# Designing a nanobody against ribosomal protein uL29

The target is uL29, a protein of the large ribosomal subunit, from a Chloroflexia bacterium. All the structures and binding effects here are computed, and none has been measured.

Target sequence: MNATEIRALDDIQLEGQLTALHGEWRDLRFDEAVGKLTTTSRIREIRRSIARIHTIRTERTLDAALQAGEPIRQKRRERSAPSWKGKKR

Starting nanobody: DVQLVESGGGLVQAGGSLRVSCAASGRTFSINAMGWFRQAPGKEREFVAAINLFVGKTYYADSVKGRFTISRDSAKNTVYLQMNSLKPEDTAVYYCAAKRSAVDLNVGRPRDYDYWGQGTQVTVSS

Here is the predicted structure of the unmutated complex.
């Protein structure tokens, strides 16, 4: 998914989309485990889409905090951190 | 791996209503969208309606907007197409289809659907 497609979804729809992407990733891992051919490019695109969604959600959270007058923590440095800390398990 | 079974087709008078159902079984957690396509004799299979199962968004062909409604029962892995104000030109075989891809949000292209039902005949008499 590209950023334009992701920005067209609201926060509830983004949660649904994350569930779908994680489900497809799990499905492809199952296919590999039972000997079905799975392309690495498919898994890579799923991971990229998940990362882009998390980036956009963080931007929305920061924008909401700024408009509400909340203090800005050192989130700018954490924006460069990989989304691995938010990886579902 | 995924099986789709349509039901509810039949013969109906013009202006009437009909509901078709599609039950999914097997690895249903791998399905991200379900939709309905139709094919009249001598024509290409055309998009009718679809639902994204995780986002909840519904999509309709212009020819059926306002007359057809797609809905789901997630507890039964079933998708419904309520067809109201039926016309003779709605006569076709109606196919249920399911799509695995979560990355591609396009729902209108038959080639993007991984699983297909056997079809159910809908006939609208004038």
């Amino acid at each position: 998914m590209n950023a334009t497609e992701i920005r067209a979804l609201d926060d509830i729809q983004l949660e649904g989309q994350l569930t779908a992407l994680h489900g497809e990733w799990r499905d492809l891992r199952f296919d590999e485990a039972v000997g079905k051919l799975t392309t690495t490019s498919r898994i890579r695109e799923i991971r990229r889409s998940i990362a882009r969604i998390h980036t956009i959600r963080t931007e929305r959270t920061l924008d909401a905090a700024l408009q509400a007058g909340e203090p800005i923590r050192q989130k700018r440095r954490e924006r460069s951190a990989p989304s691995w800390k938010g990886k579902k398990r | 791996d995924v099986q789709l079974v349509e039901s509810g087709g039949g013969l109906v008078q013009a202006g009437g209503s009909l509901r078709v159902s599609c039950a999914a079984s097997g690895r249903t957690f791998s399905i991200n969208a379900m939709g309905w396509f139709r094919q009249a004799p001598g024509k290409e299979r055309e998009f009718v309606a679809a639902i994204n199962l995780f986002v909840g968004k519904t999509y309709y062909a212009d020819s059926v907007k306002g007359r057809f409604t797609i809905s789901r029962d997630s507890a039964k892995n079933t998708v419904y197409l309520q067809m109201n104000s039926l016309k003779p030109e709605d006569t076709a075989v109606y196919y249920c289809a399911a799509k695995r891809s979560a990355v591609d949000l396009n729902v209108g292209r038959p080639r993007d659907y991984d699983y297909w039902g056997q079809g159910t005949q809908v006939t609208v008499s004038s």

The starting design sits on a mostly helical surface, using all three binding loops (numbering is sequential along each chain, not an antibody scheme). Arg27 in CDR1 and Arg100 in CDR3 form salt bridges with the target's Asp27 and Asp31. Phe54 and Val55 in CDR2 lie along the helix spanning target Gln13 to Ala20, while CDR3 residues 101 to 105 reach that helix, a second one and the target's N-terminus. Each variant is built on and compared with the reference, the best design so far.

1. What does serine in place of Ala102 do in CDR3? Result: the variant ranks worse, and no reliable pose emerges. Ala102 rests against the target's Ala20 and Leu21, and its backbone hydrogen-bonds to Gln17 and Glu24. Burying a hydroxyl has a cost, which this design may be unable to repay.

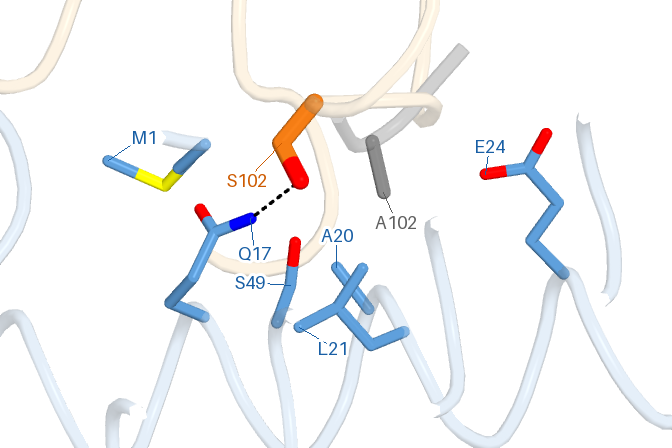
Serine in place of Ala102 near target Gln17, Ala20, Leu21 and Glu24, with the old side chain gray, the new one orange and the target's residues blue. These views use one predicted model apiece and draw its polar contacts as dashes; the discussion ignores those that don't recur across predictions.

2. How does alanine in place of Val103 fare in CDR3? Result: it is predicted to diminish binding. Valine nestles against the target's Glu45 and Ile46. The variant cannot be placed with confidence, but losing two methyl groups plausibly leaves that space underfilled.

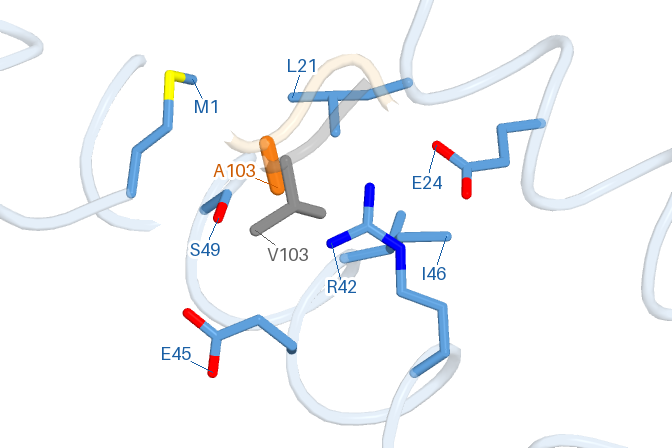
Alanine in place of Val103, with target Arg42, Glu45 and Ile46.

3. What about histidine in place of Ser101, also in CDR3? Result: the mutation is predicted to be deleterious. Serine hydrogen-bonds to the target's Arg42, and with histidine the binding pose becomes uncertain. A bulky ring may not fit where a small hydroxyl does.

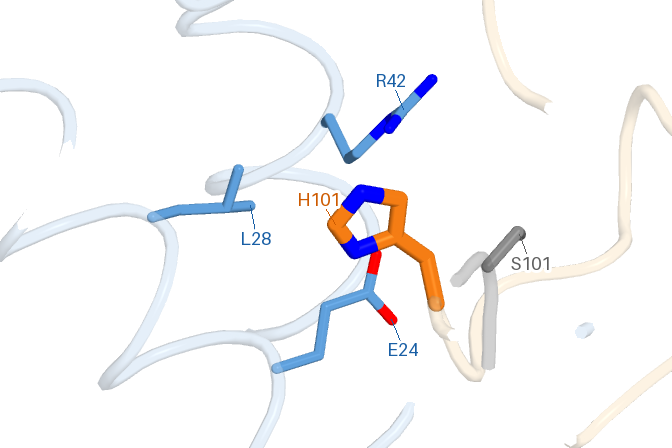
Histidine in place of Ser101, with target Glu24, Leu28 and Arg42.

4. What happens with tryptophan in place of Arg100 in CDR3? Result: it ranks worse, with no dependable pose. Arginine pairs with the target's Asp27 and Asp31. An uncharged ring cannot make those salt bridges, which is the likely cost.

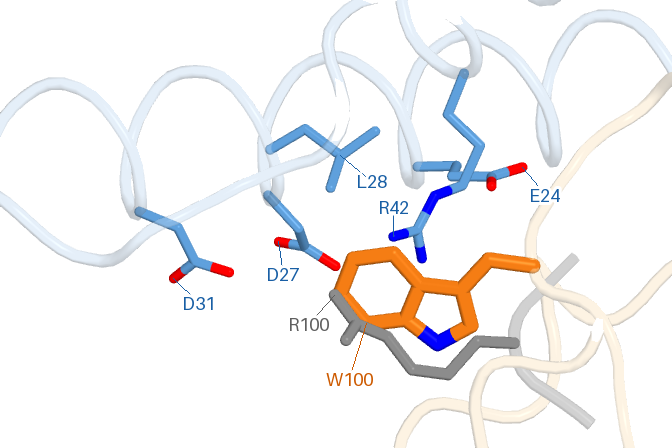
Tryptophan in place of Arg100, with target Asp27 and Asp31.

5. How does arginine in place of Val103 compare? Result: this is predicted to be damaging, and the complex is left without a clear pose. Arginine could in principle pair with the target's Glu45. Taken with the alanine variant, though, the outcome suggests that the spot beside Ile46 suits a compact, branched hydrophobic group.

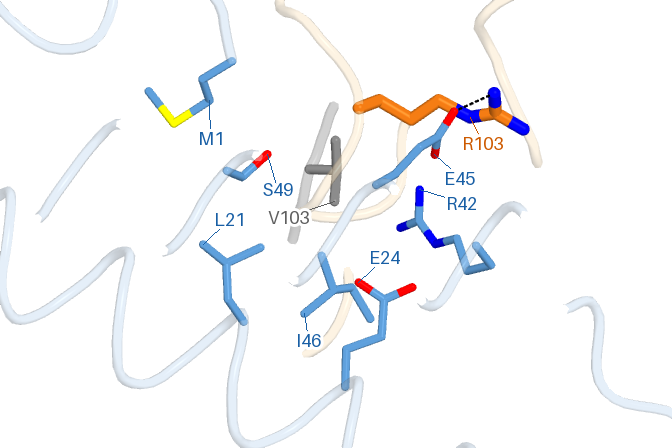
Arginine in place of Val103, with target Arg42, Glu45 and Ile46.

6. What does tyrosine in place of Asn32 do in CDR1? Result: it is predicted to boost binding greatly, and the variant becomes the reference. Asparagine only grazes the target's Ala20, whereas tyrosine lies against Ala20 and Gln17 and hydrogen-bonds to the latter. CDR3 gains contacts too: Ser101 hydrogen-bonds to target Glu24, Val103 makes a backbone-to-backbone bond with Met1, and Leu105 meets Leu9. Filling one gap seems to seat the wider interface better.

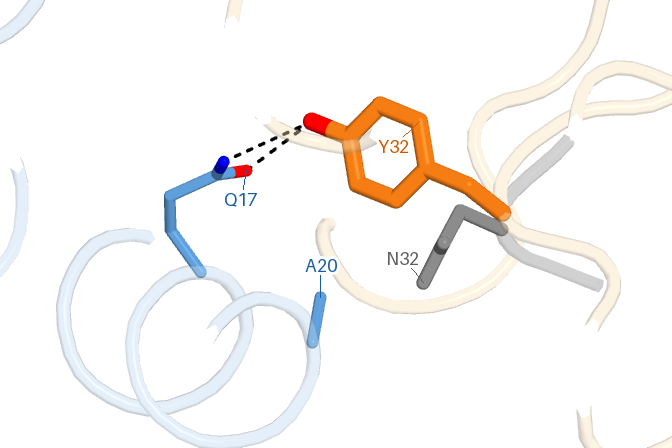
Tyrosine in place of Asn32, with target Gln17 and Ala20.

7. How does leucine in place of Phe54 fare in CDR2? Result: it ranks far worse, and no trustworthy pose is found. Phenylalanine covers the target's Gly16, Thr19 and Ala20, whose small size leaves a shallow patch on the helix. Leucine is also hydrophobic, but probably matches that patch less well than a flat ring.

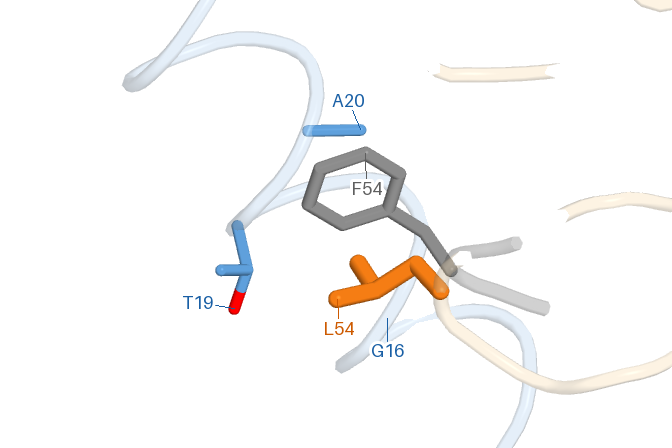
Leucine in place of Phe54, with target Gly16, Thr19 and Ala20.

8. And alanine in place of Phe54? Result: the mutation is predicted to be strongly deleterious. Alanine reaches only the target's Gly16, giving up Thr19 and Ala20. Val55 also loses its contact with target Gln17, and Val103 with Arg42, so the ring may help position other parts of the nanobody.

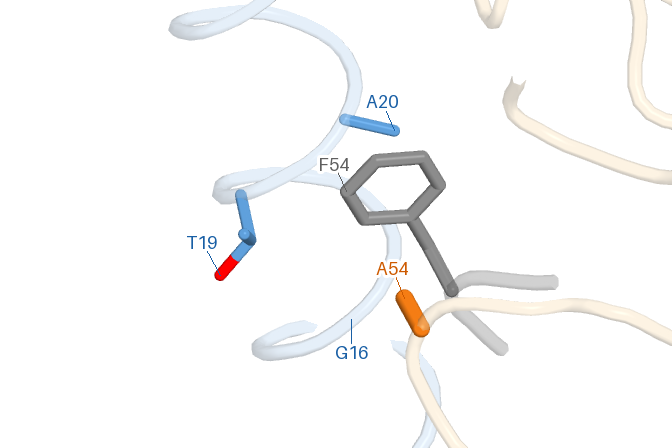
Alanine in place of Phe54, with target Gly16, Thr19 and Ala20.

9. What is the effect of arginine in place of Tyr32? Result: it is predicted to be about neutral, so tyrosine stays. Arginine leaves the target's Gln17 and runs along Ala20, Gly23 and Glu24, hydrogen-bonding to the backbone of the first two and forming a salt bridge with Asp27. Leu105 meanwhile loses touch with target Leu9. The gains and losses appear to cancel.

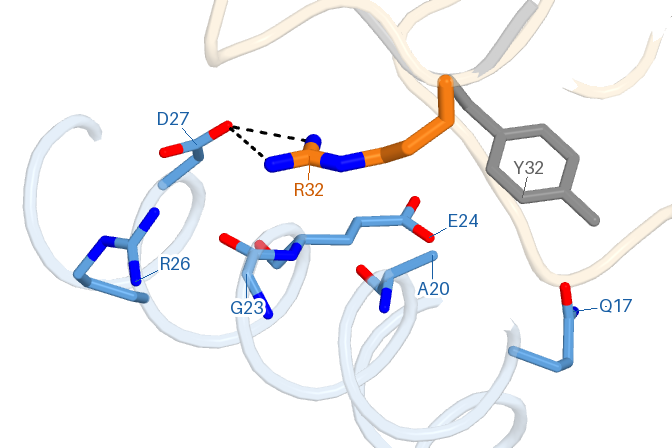
Arginine in place of Tyr32, with target Gln17, Ala20, Gly23, Glu24 and Asp27.

10. What follows from asparagine in place of Arg27 in CDR1? Result: predicted binding diminishes sharply, and the pose is no longer reliable. Arginine bridges to the target's Asp27 and Asp31 and leans on Phe30, though it also sits near the positive Lys36. Short, neutral asparagine removes that repulsion, but the salt bridges presumably matter more.

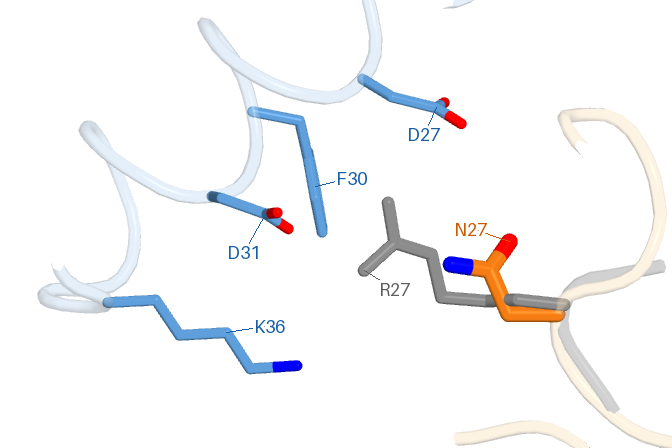
Asparagine in place of Arg27, laid onto the earlier design's pose, with target Asp27, Phe30, Asp31 and Lys36.

11. How does methionine in place of Tyr32 perform? Result: the variant ranks far worse and lacks a convincing pose. Methionine has length, but little capacity for the hydrogen bonds that tyrosine and arginine make with the target helix. With short asparagine also ranking below tyrosine, the position seems to need both reach and a polar tip.

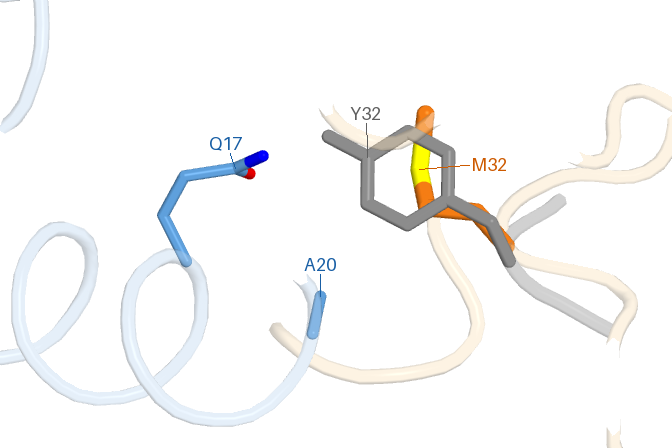
Methionine in place of Tyr32, with target Gln17 and Ala20.

12. What does arginine in place of Lys57 do in CDR2? Result: it is predicted to be advantageous and joins Tyr32 in the reference. Lysine has no lasting contact with the target, while arginine hydrogen-bonds to the backbone of Ala8. The backbone of Leu105 also gains a bond to target Glu5. The charge is unchanged, so arginine's longer reach and broader hydrogen-bonding head are the likely advantage.

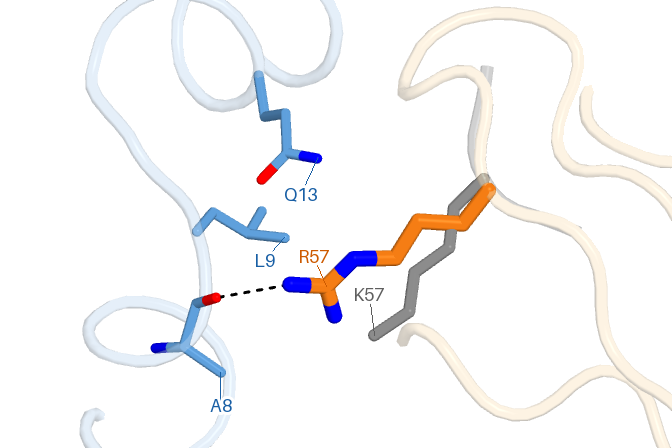
Arginine in place of Lys57, with target Ala8, Leu9 and Gln13.

13. How does serine in place of Ala102 fare alongside Tyr32 and Arg57? Result: it ranks better and is carried forward. Serine keeps the backbone bonds to the target's Gln17 and Glu24 and the contact with Ala20, loses Leu21, and adds a hydrogen bond to Glu24 as Ser101 gives up its own. The same mutation ranked worse in the starting design. Perhaps the loop now sits where the hydroxyl can find a partner, though neither earlier mutation can be singled out as the cause.

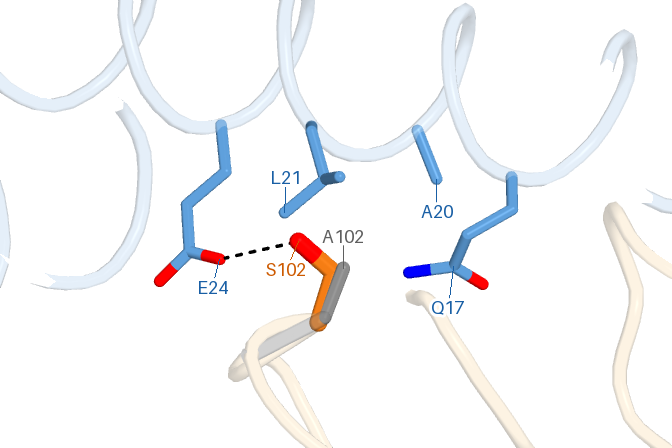
Serine in place of Ala102, with target Gln17, Ala20, Leu21 and Glu24.

14. What about arginine in place of Phe54? Result: it is predicted to be highly damaging, with no well-defined pose. The target's Gly16, Thr19 and Ala20 offer no opposite charge for arginine to pair with. As with leucine and alanine, the loss of the broad aromatic face is the likeliest explanation.

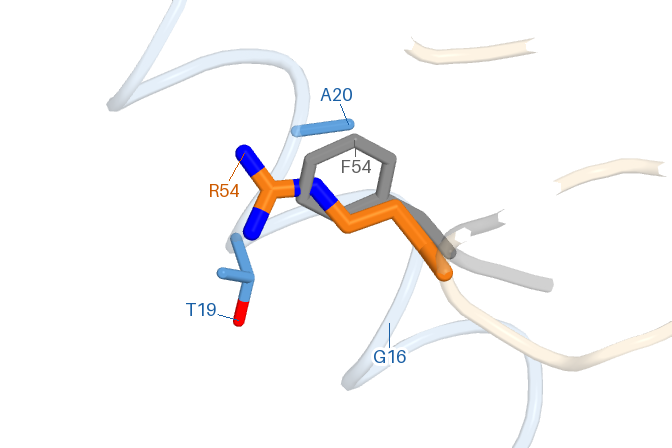
Arginine in place of Phe54, laid onto the earlier design's pose, with target Gly16, Thr19 and Ala20.

15. What happens with lysine in place of Asp104 in CDR3? Result: it ranks far worse and cannot be positioned reliably. Aspartate lies close to the target's Glu5, another negative charge, so reversing it looks attractive on paper. The contacts do not explain the outcome, although aspartate might help shape the loop.

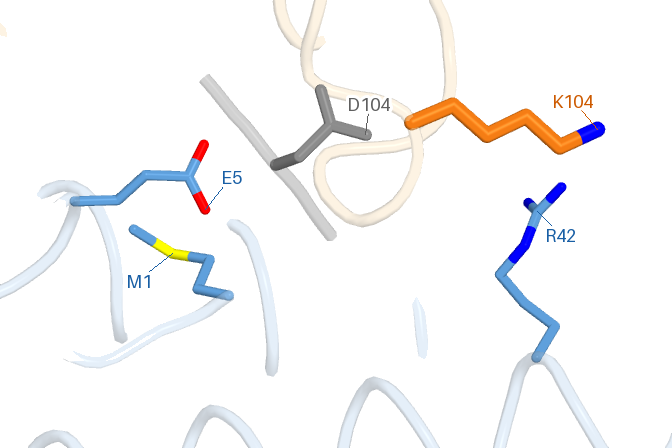
Lysine in place of Asp104, laid onto the earlier design's pose, with target Met1, Glu5 and Arg42.

16. How does isoleucine in place of Val55 do in CDR2? Result: it is predicted to be tolerated, ranking about level, and valine is kept. Valine touches the target's Leu9, Gln13 and Gln17, while isoleucine retains only the two glutamines. Ser30 also loses its hydrogen bond to target Asp27. The extra carbon seems to fit without adding anything.

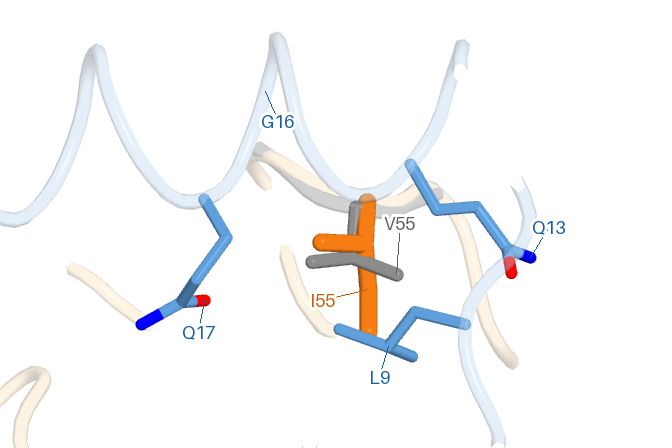
Isoleucine in place of Val55, with target Leu9, Gln13 and Gln17.

The best design overall has tyrosine in place of Asn32, arginine in place of Lys57 and serine in place of Ala102. It ranks far better than the start, and its interface is predicted with moderate confidence.

Final nanobody: DVQLVESGGGLVQAGGSLRVSCAASGRTFSIYAMGWFRQAPGKEREFVAAINLFVGRTYYADSVKGRFTISRDSAKNTVYLQMNSLKPEDTAVYYCAAKRSSVDLNVGRPRDYDYWGQGTQVTVSS

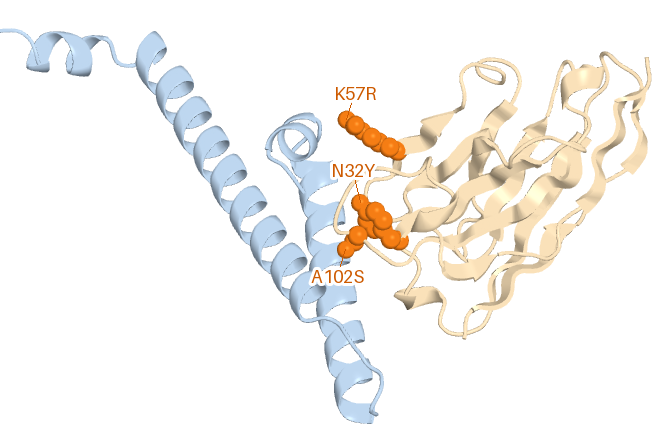
The whole final complex, with the target pale blue, the nanobody pale orange and the side chains that differ from the start as orange spheres.

So what does uL29 want from a binder? Along the target helix from Gly16 to Glu24, the predictions favor an aromatic ring at nanobody position 54 and a long, hydrogen-bonding side chain, tyrosine or arginine, at 32. They favor arginines at 27 and 100, both paired with target Asp31 in the final model, and another at 57 to reach the backbone of Ala8. Compact hydrophobic groups suit the neighboring surfaces: valine at 103 against target Ile46, and valine or isoleucine at 55. Small residues are preferred at 101 and 102, with serine at 102 favored only in the design already carrying Tyr32 and Arg57.

The predictions argue against leucine, alanine or arginine at 54, methionine at 32, and trading the charge at 27 or 100 for a neutral residue. They also disfavor histidine at 101, alanine or arginine at 103, and lysine at 104, however inviting the nearby negative charge looks.